Biochemist: The target is an AcrR family DNA-binding transcriptional regulator from Nonomuraea maritima.

Target sequence: MTGVAGEQAERTRAAVVAAAQECFLTRGYAATTMKDIAGLAGVSPQAAYTVGGKAALLVTVADQALAGDPARLRALRDERERDKKLRLLRDVTREWLPMAHAMTRLFREASAGDPGLVEAWDAYESRRLAGVRTLVRSFGHLLRPDVSVERAADACWALFGGQTADALMLGRGWSADEYADWLADAVDRLLLRRGRGDTV

Starting minibinder: MLTKKEIKRNLKLLDKYKKKANEQDKAFVEIAKRMLDRIAKHPEYELFYQLFGAGVMYGYAMIKARKSDKEDS

This is the structural model for those sequences.
């Protein structure tokens, strides 16, 4: 398959995957049908199924969201200069938080009505707090001396949480870039030590 | 942080559960396996998934797999 036919097949696949992502995020996984996906992609249901069924499309959407950039993640963890670390935090957040937030929403939808999934959610939130605590510790001496690692982690856990993201992005129409910038600014203003001339 | 031995063990549990899982849970198993493969290659992914919320899908799949394994006793 070469030339125009190959390009059209690639455009069809991309359109179907993008439509699946949009449907999952706006309607939820369970409520989405292949007809919904095909309609949004501008293709027949048969053409959409050729790309993949609903479950296969969920795997593709999630895998794309989860790819990230390991070198940039390592740089954020290891950076010790305040301004560079905040820029890295903002950049990683801008790139990845919208899809991470979307995946958390898909999980909540998928787990609705299953009492065993309350346990999964609680375990997840505990793991997320541990991850946030690890990031906070990586700031080291940059942290305000009057805020414990535990309190700083609690604040970041709330600020980066899906509920805050929902309130601002869904409720108030903030873009992912606006939310990411606000998060980095909040970390800087609320949790980090001021310079020698900045006493408040 | 997961060790290579823990990753191997968890992949085995996920494969065992996949045999019994409905189509949606099979998808979550596959997503969890891809996350573990990435962590095995680049351990910083684990912190990334924990920090930015993606780990919920992994956690869900693992709890289902562990419950299924206990029920097979």
């Amino acid at each position: 398959m070469t030339g125009v036919a190959g390009e059209q097949a690639e455009r069809t696949r991309a359109a179907v995957v993008a439509a699946a992502q949009e449907c999952f995020l706006t309607r939820g996984y369970a409520a989405t049908t292949m007809k919904d996906i095909a309609g949004l992609a501008g293709v027949s249901p048969q053409a959409a199924y050729t790309v993949g069924g609903k479950a296969a499309l969920l795997v593709t959407v999630a895998d794309q969201a989860l790819a990230g950039d390991p070198a940039r993640l390592r740089a954020l963890r290891d950076e010790r200069e305040r301004d560079k670390k905040l820029r890295l935090l903002r950049d990683v957040t801008r790139e990845w938080l919208p899809m991470a937030h979307a995946m958390t929403r898909l999980f909540r939808e998928a787990s609705a009505g299953d009492p065993g999934l309350v346990e999964a959610w609680d375990a997840y939130e505990s793991r997320r707090l541990a991850g946030v605590r690890t990031l906070v510790r990586s700031f080291g001496h940059l942290l305000r001396p009057d805020v414990s690692v535990e309190r700083a982690a609690d604040a970041c856990w709330a600020l980066f949480g899906g509920q805050t993201a929902d309130a601002l992005m869904l409720g108030r129409g903030w873009s992912a870039d606006e939310y990411a910038d606000w998060l980095a600014d909040a970390v800087d203003r609320l949790l980090l030590r001021r310079g020698r001339g900045d006493t408040v | 942080m997961l060790t290579k031995k823990e990753i191997k063990r968890n992949l085995k549990l996920l494969d065992k559960y996949k045999k019994k899982a409905n189509e949606q849970d099979k998808a979550f198993v596959e997503i969890a396996k891809r996350m573990l493969d990435r962590i095995a290659k680049h351990p910083e992914y684990e912190l990334f998934y924990q920090l930015f919320g993606a780990g919920v899908m992994y956690g869900y799949a693992m709890i289902k797999a562990r419950k299924s394994d206990k029920e097979d006793s």

Structural biologist: The structures and binding effects are all computed predictions, which only experiments could confirm.

Biochemist: What happens when the binder takes L47I, A54G and M57P?

Structural biologist: The calculation rates this mutant about level with the starting design, which stays the parent. The binder docks differently, though. Position 47 in helix 3 leaves target Gly131 and Thr134 for Arg94 and Glu95, and position 57 in helix 4 leaves target Met103 and Phe107 for Ala18. The loop's Gly54 has no lasting partner. Proline may distort helix 4, but the contacts don't explain the tie.

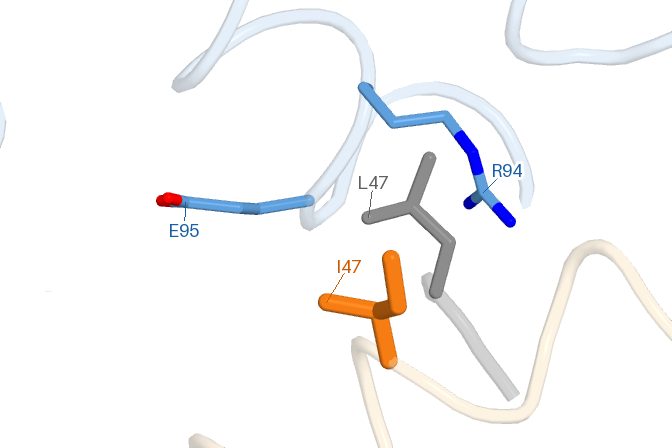
L47I near target Arg94 and Glu95, with the parent laid onto the new pose, the old side chain gray, the new one orange and target residues blue. These views use one predicted model apiece and draw its polar contacts as dashes; the text follows the consensus of the predictions, so the two can differ.

Biochemist: And F52M alone, in helix 3?

Structural biologist: It is neither favored nor disfavored, so the parent stays. Binder Phe52 lies against target Val92, Thr93, Trp96, Leu97 and Phe160. Methionine keeps Trp96 and Leu97, adds Ala100 and makes a backbone hydrogen bond to target Tyr124. This largely nonpolar pocket seems to accept a flexible chain as well as a ring.

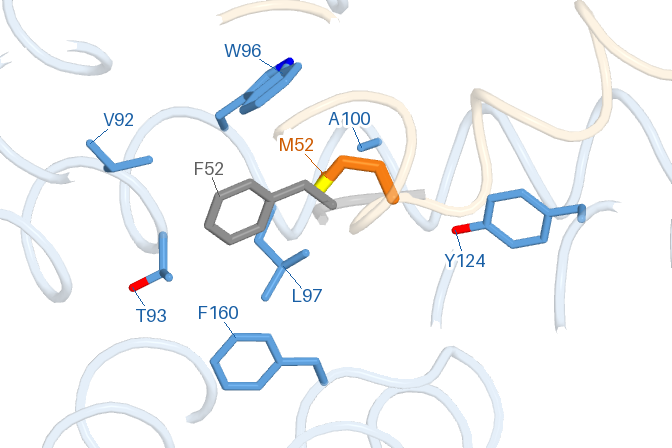
F52M among target Val92, Trp96, Leu97, Ala100, Tyr124 and Phe160.

Biochemist: What about V56I and G59E, both in helix 4?

Structural biologist: That pair is favored by the calculation, and the mutant becomes the parent. Binder Ile56 retains valine's contacts with target Phe107, Trp121 and Tyr124, and also reaches Thr104 and Ala120. Where glycine had no consistent partner, Glu59 lies along target Ala120, Ala123 and Tyr124 and forms a salt bridge with Arg127. Fuller packing and charge pairing could both contribute.

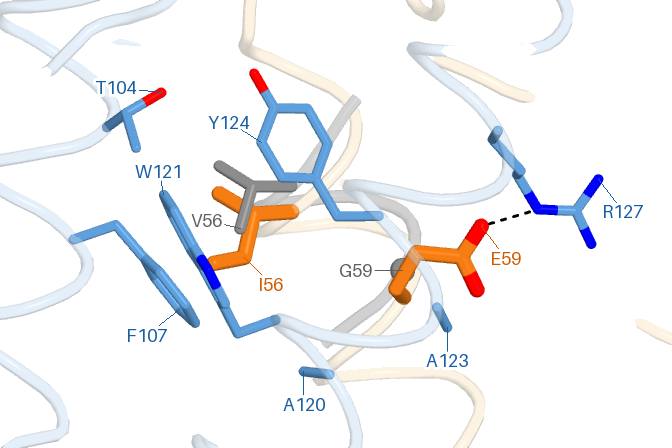
V56I and G59E with target Thr104, Phe107, Trp121, Tyr124 and Arg127.

Biochemist: How does F48R with I63L fare?

Structural biologist: It is strongly disfavored, and no reliable complex emerges. In the parent, Phe48 on helix 3 nestles against target Gly68, Leu73 and Trp96, while Ile63 on helix 4 meets target Glu119 and Ala120. Putting a charge into the ring's greasy site seems the likelier problem, though the edits come together.

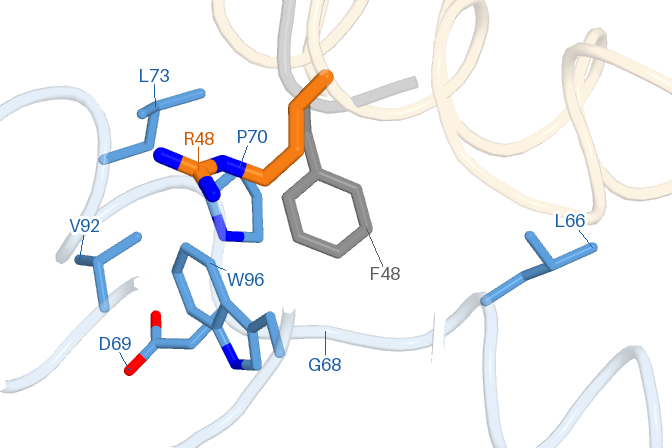
F48R laid onto the parent's pose, near target Gly68, Leu73 and Trp96.

Biochemist: What does G53Y do, in the loop between helices 3 and 4?

Structural biologist: The calculation strongly disfavors this single edit and cannot place the binder with confidence. The parent's Gly53 makes a backbone hydrogen bond to target Thr104. Such a close approach probably leaves no room for a ring, or the turn may need glycine's backbone freedom.

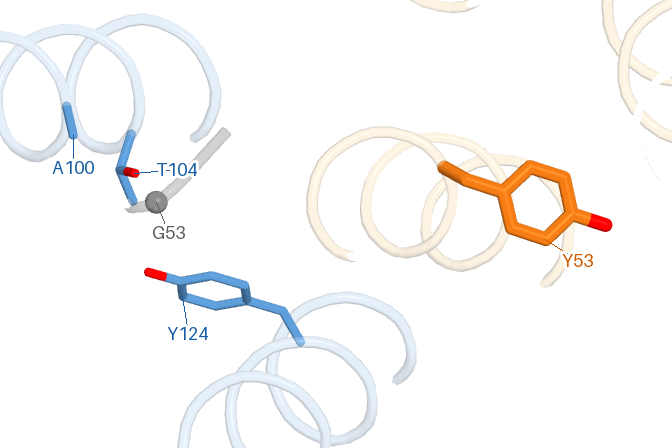
G53Y laid onto the parent's pose, beside target Ala100, Thr104 and Tyr124.

Biochemist: Suppose R34E, R38L and L47Y come together.

Structural biologist: They are heavily disfavored, with the docking left uncertain. The parent's Arg34 and Arg38, on helix 2, both form salt bridges with target Asp63. The edits remove those positive charges and add a negative one, plausibly turning attraction into repulsion. Tyrosine might also crowd the spot where binder Leu47 meets target Leu73, Gly131 and Thr134.

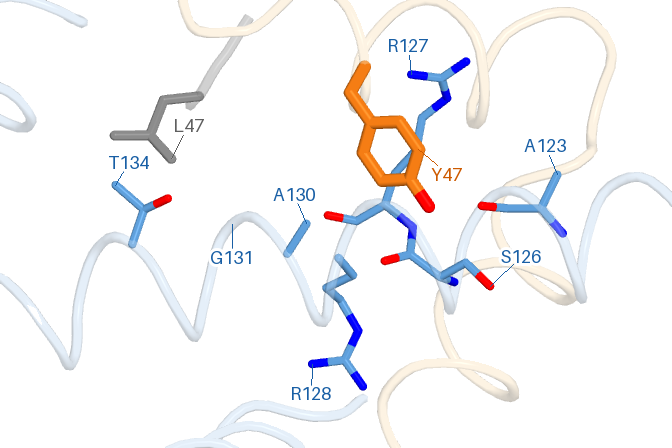
L47Y laid onto the parent's pose, near target Arg127, Gly131 and Thr134.

Biochemist: And A27N, E44R and L51F?

Structural biologist: This mutant is strongly disfavored too, and has no dependable pose. In the parent, Ala27 on helix 2 grazes target Ala55 and Val59. On helix 3, Glu44 pairs with target Arg77, and Leu51 rests on target Gly131 and Val132. An arginine facing target Arg74 and Arg77 would probably be repelled, but its share of the loss isn't isolated.

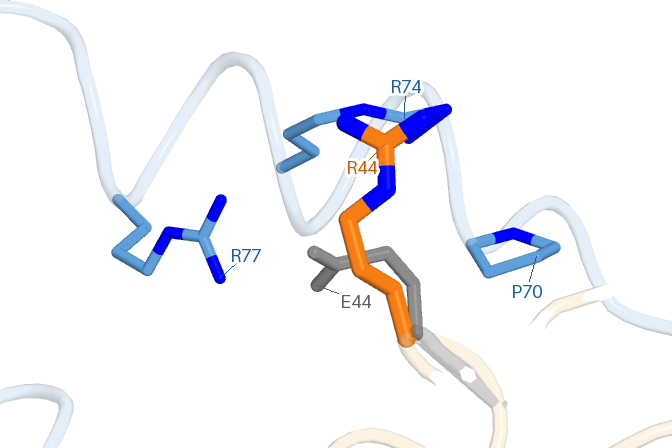
E44R laid onto the parent's pose, with target Pro70, Arg74 and Arg77.

Biochemist: What comes of N22D, M57Y and R66E?

Structural biologist: The calculation favors them, and all three carry forward. Binder Tyr57 covers target Met103 and Phe107 as methionine did, and adds hydrogen bonds to their backbone. Nearby, binder Phe52 gains target Leu76 and Phe160, although binder Gly53 loses its bond to target Thr104. Tyrosine offers the most visible explanation, but positions 22 and 66, without steady target contacts before or after, might act through overall charge.

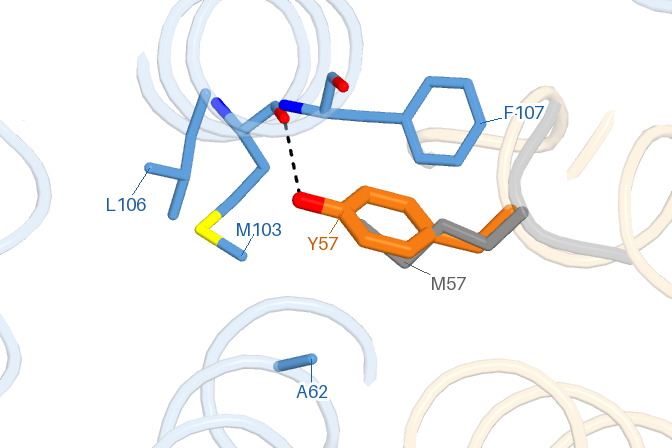
M57Y beside target Ala62, Met103, Leu106 and Phe107.

Biochemist: How about F28M, R34I and Q50I?

Structural biologist: They are disfavored by a wide margin, and the binder's placement becomes unclear. The parent sets Phe28 against target Phe107, Arg34 against target Val59 and Asp63, and Gln50 against target Arg127 and Gly131. Losing an aromatic contact, losing a salt bridge or putting a nonpolar group beside Arg127 could each be costly.

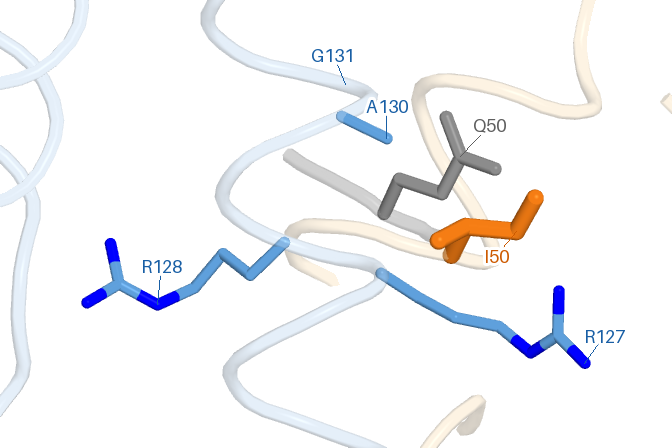
Q50I laid onto the parent's pose, near target Arg127, Arg128, Ala130 and Gly131.

Biochemist: What is the result for E23D, L51E and G55A?

Structural biologist: The calculation strongly disfavors the set and finds no convincing arrangement. Binder Leu51 normally contacts target Gly131, Val132 and Leu135, a nonpolar patch where glutamate would probably shed water without gaining a partner. The parent's Glu23 touches target Ala55 and its Gly55 skims target Tyr124, so a shorter acid or an added methyl may matter too.

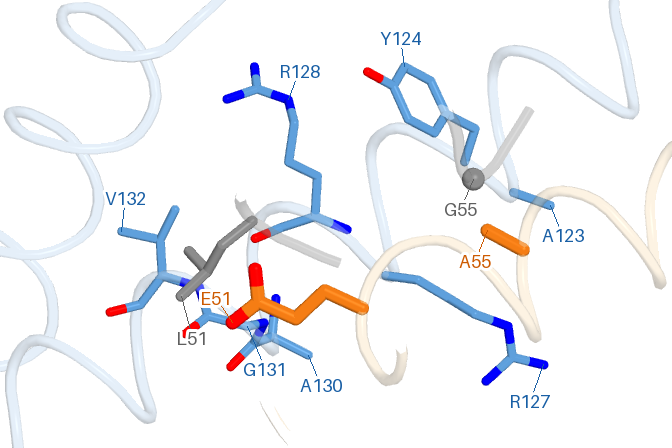
L51E and G55A laid onto the parent's pose, near target Tyr124, Gly131 and Val132.

Biochemist: And H42F with L47H?

Structural biologist: That mutant is sharply disfavored, and it adopts another pose. The parent's His42, in the loop before helix 3, leans on target Pro70, whereas Phe42 finds no stable partner. Position 47 moves from target Gly131 and Thr134 to Glu95. Histidine may be too polar for leucine's site, but with the whole binder displaced, the cause is hard to assign.

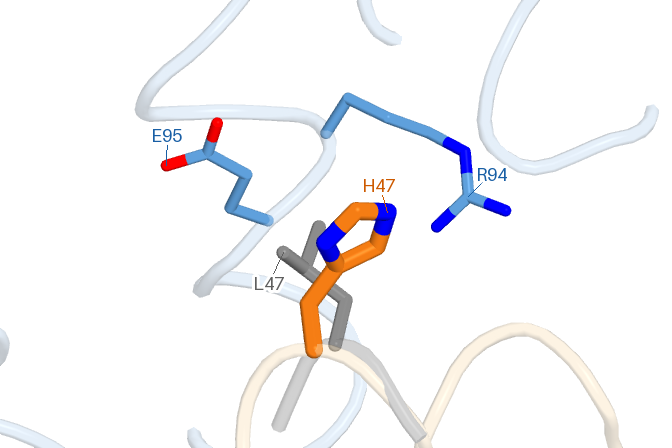
L47H near target Arg94 and Glu95, with the parent laid onto the new pose.

Biochemist: What about E44R, F48L and E59Q?

Structural biologist: They are strongly disfavored by the calculation, leaving no trustworthy model of the complex. The parent's Glu44 and Glu59 form salt bridges with target Arg74 and Arg127, respectively, which neither replacement can make. Leucine at 48 remains hydrophobic, but may cover target Leu73 and Trp96 less fully than the ring.

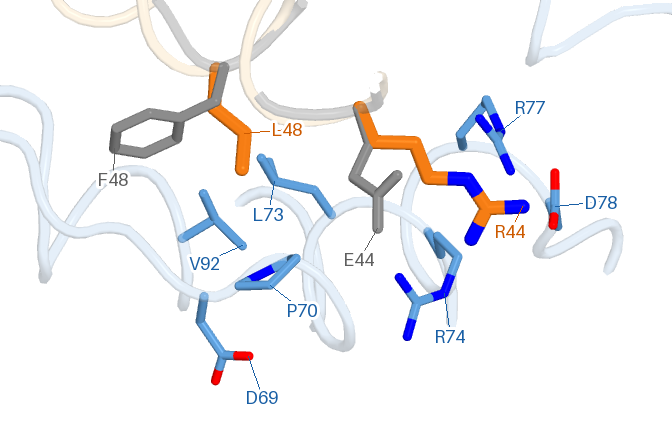
F48L and E44R laid onto the parent's pose, near target Pro70, Leu73, Arg74 and Arg77.

Biochemist: How do R38Y, E44M and F48V come out?

Structural biologist: Heavily disfavored, again without a settled pose. Binder Arg38 pairs with target Asp63 and hydrogen-bonds to the backbone of Asp63 and Leu66, a role tyrosine is unlikely to fill. Methionine at 44 removes the charge facing target Arg74, and valine at 48 may fall short of target Trp96. Any of these could contribute.

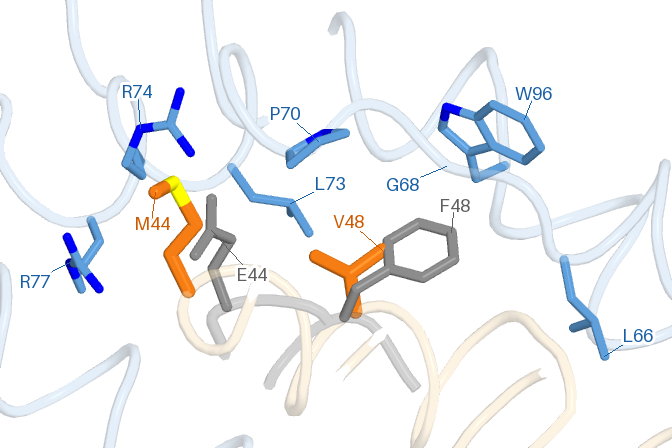
F48V and E44M laid onto the parent's pose, near target Leu73, Arg74, Arg77 and Trp96.

Biochemist: What does H42D do on its own?

Structural biologist: It is favored by the calculation and joins the parent. Binder Asp42 keeps histidine's contact with target Pro70 and adds a salt bridge to Arg74. Binder Glu44 switches its own bridge from target Arg74 to Arg77. Each arginine now has an acidic partner, which likely explains the gain.

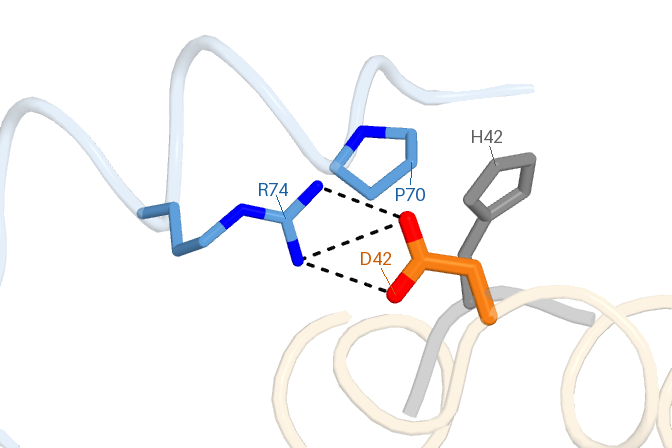
H42D with target Pro70 and Arg74.

Biochemist: And E44K with L51V?

Structural biologist: The calculation disfavors that pair strongly, and the docking is unresolved. Lysine puts a positive charge where binder Glu44 paired with target Arg77, while valine has less reach than binder Leu51 toward target Val132 and Leu135. Repulsion and looser packing are both plausible.

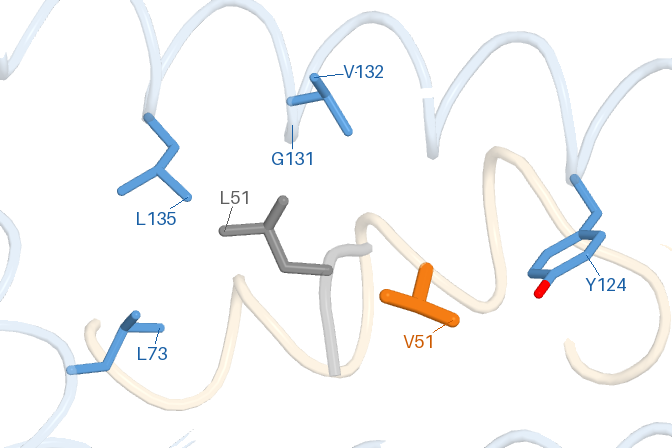
L51V laid onto the parent's pose, near target Gly131, Val132 and Leu135.

Biochemist: What happens with Q24S and L51F?

Structural biologist: The result is essentially neutral, and the parent is kept. On helix 2, serine gives up Gln24's contacts with target Tyr29 and Ala110, including a hydrogen bond to the latter's backbone. Binder Phe51 retains target Val132 and Leu135 and trades Gly131 for Phe160. The effects may cancel, or both may be small. Since the ring is tolerated here, A27N or E44R looks more responsible for the earlier loss involving L51F.

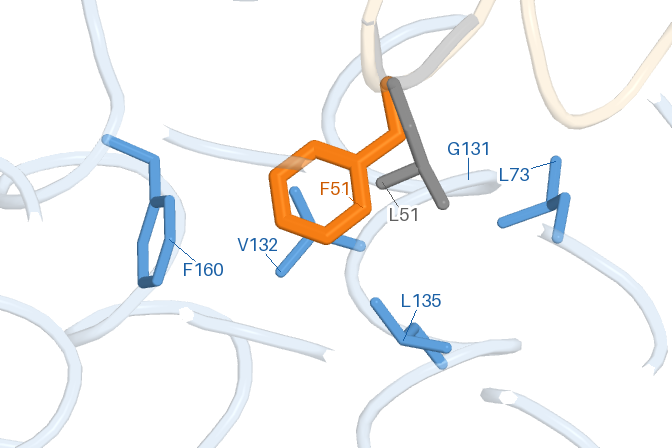
L51F among target Leu73, Gly131, Val132, Leu135 and Phe160.

Biochemist: How about E23D, I63L and K67R?

Structural biologist: The calculation shows no real preference, so these edits are left behind. Binder Asp23 only brushes target Ala55, where glutamate rested more fully. Leu63 keeps target Glu119 and Ala120 and adds Gly116, while Arg67 preserves lysine's salt bridge with target Glu119. The chemistry barely changes, and tolerance of I63L here points toward F48R as the trouble in their shared mutant.

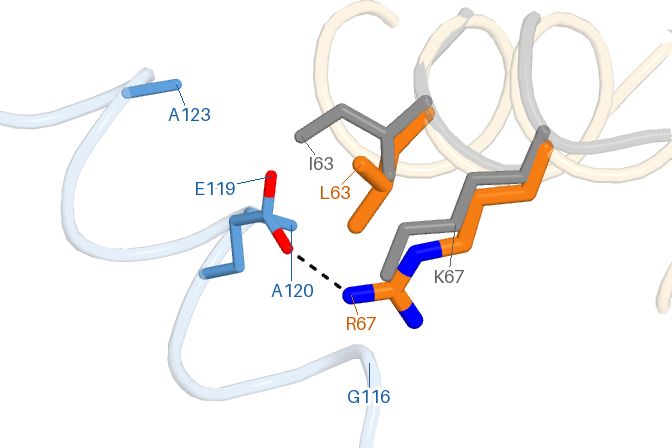
I63L and K67R with target Gly116, Glu119, Ala120 and Ala123.

Biochemist: Which design is best overall?

Structural biologist: The one carrying N22D, H42D, V56I, M57Y, G59E and R66E. It is strongly favored over the start, and its interface is predicted with confidence.

Its sequence is: MLTKKEIKRNLKLLDKYKKKADEQDKAFVEIAKRMLDRIAKDPEYELFYQLFGAGIYYEYAMIKAEKSDKEDS

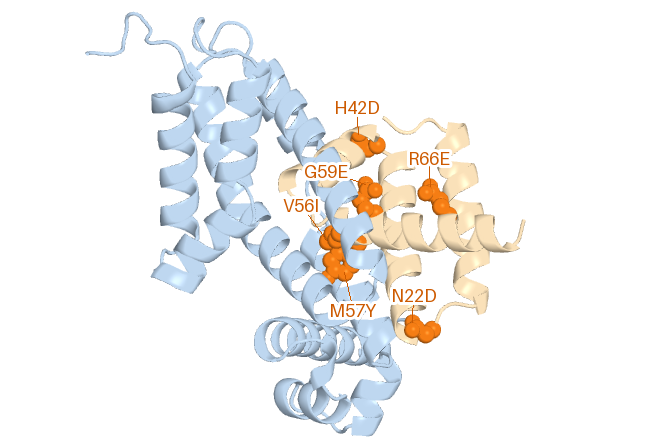
The whole final complex, with the target pale blue, the binder pale orange and side chains that differ from the start as orange spheres.

Biochemist: So what does this target want from a binder?

Structural biologist: The predictions favor a hydrophobic center bordered by matched charges. Binder Phe48 and Phe52 gather around target Trp96, Leu51 covers target Val132 and Leu135, and Ile56 and Tyr57 meet target Phe107, with the tyrosine also hydrogen-bonding to the backbone. Methionine at 52 and phenylalanine at 51 appear acceptable.

Around that center, they favor acids at binder positions 42, 44 and 59, facing target Arg74, Arg77 and Arg127, and arginines at 34 and 38, facing target Asp63. Basic residues at 64 and 67 pair with target Asp114 and Glu119 in the model.

They argue against a bulky replacement for binder Gly53. They also discourage charged or smaller side chains at 48 and 51, and removing or reversing the charges at 34, 38 and 44, though those warnings rest on mutants with several edits at once.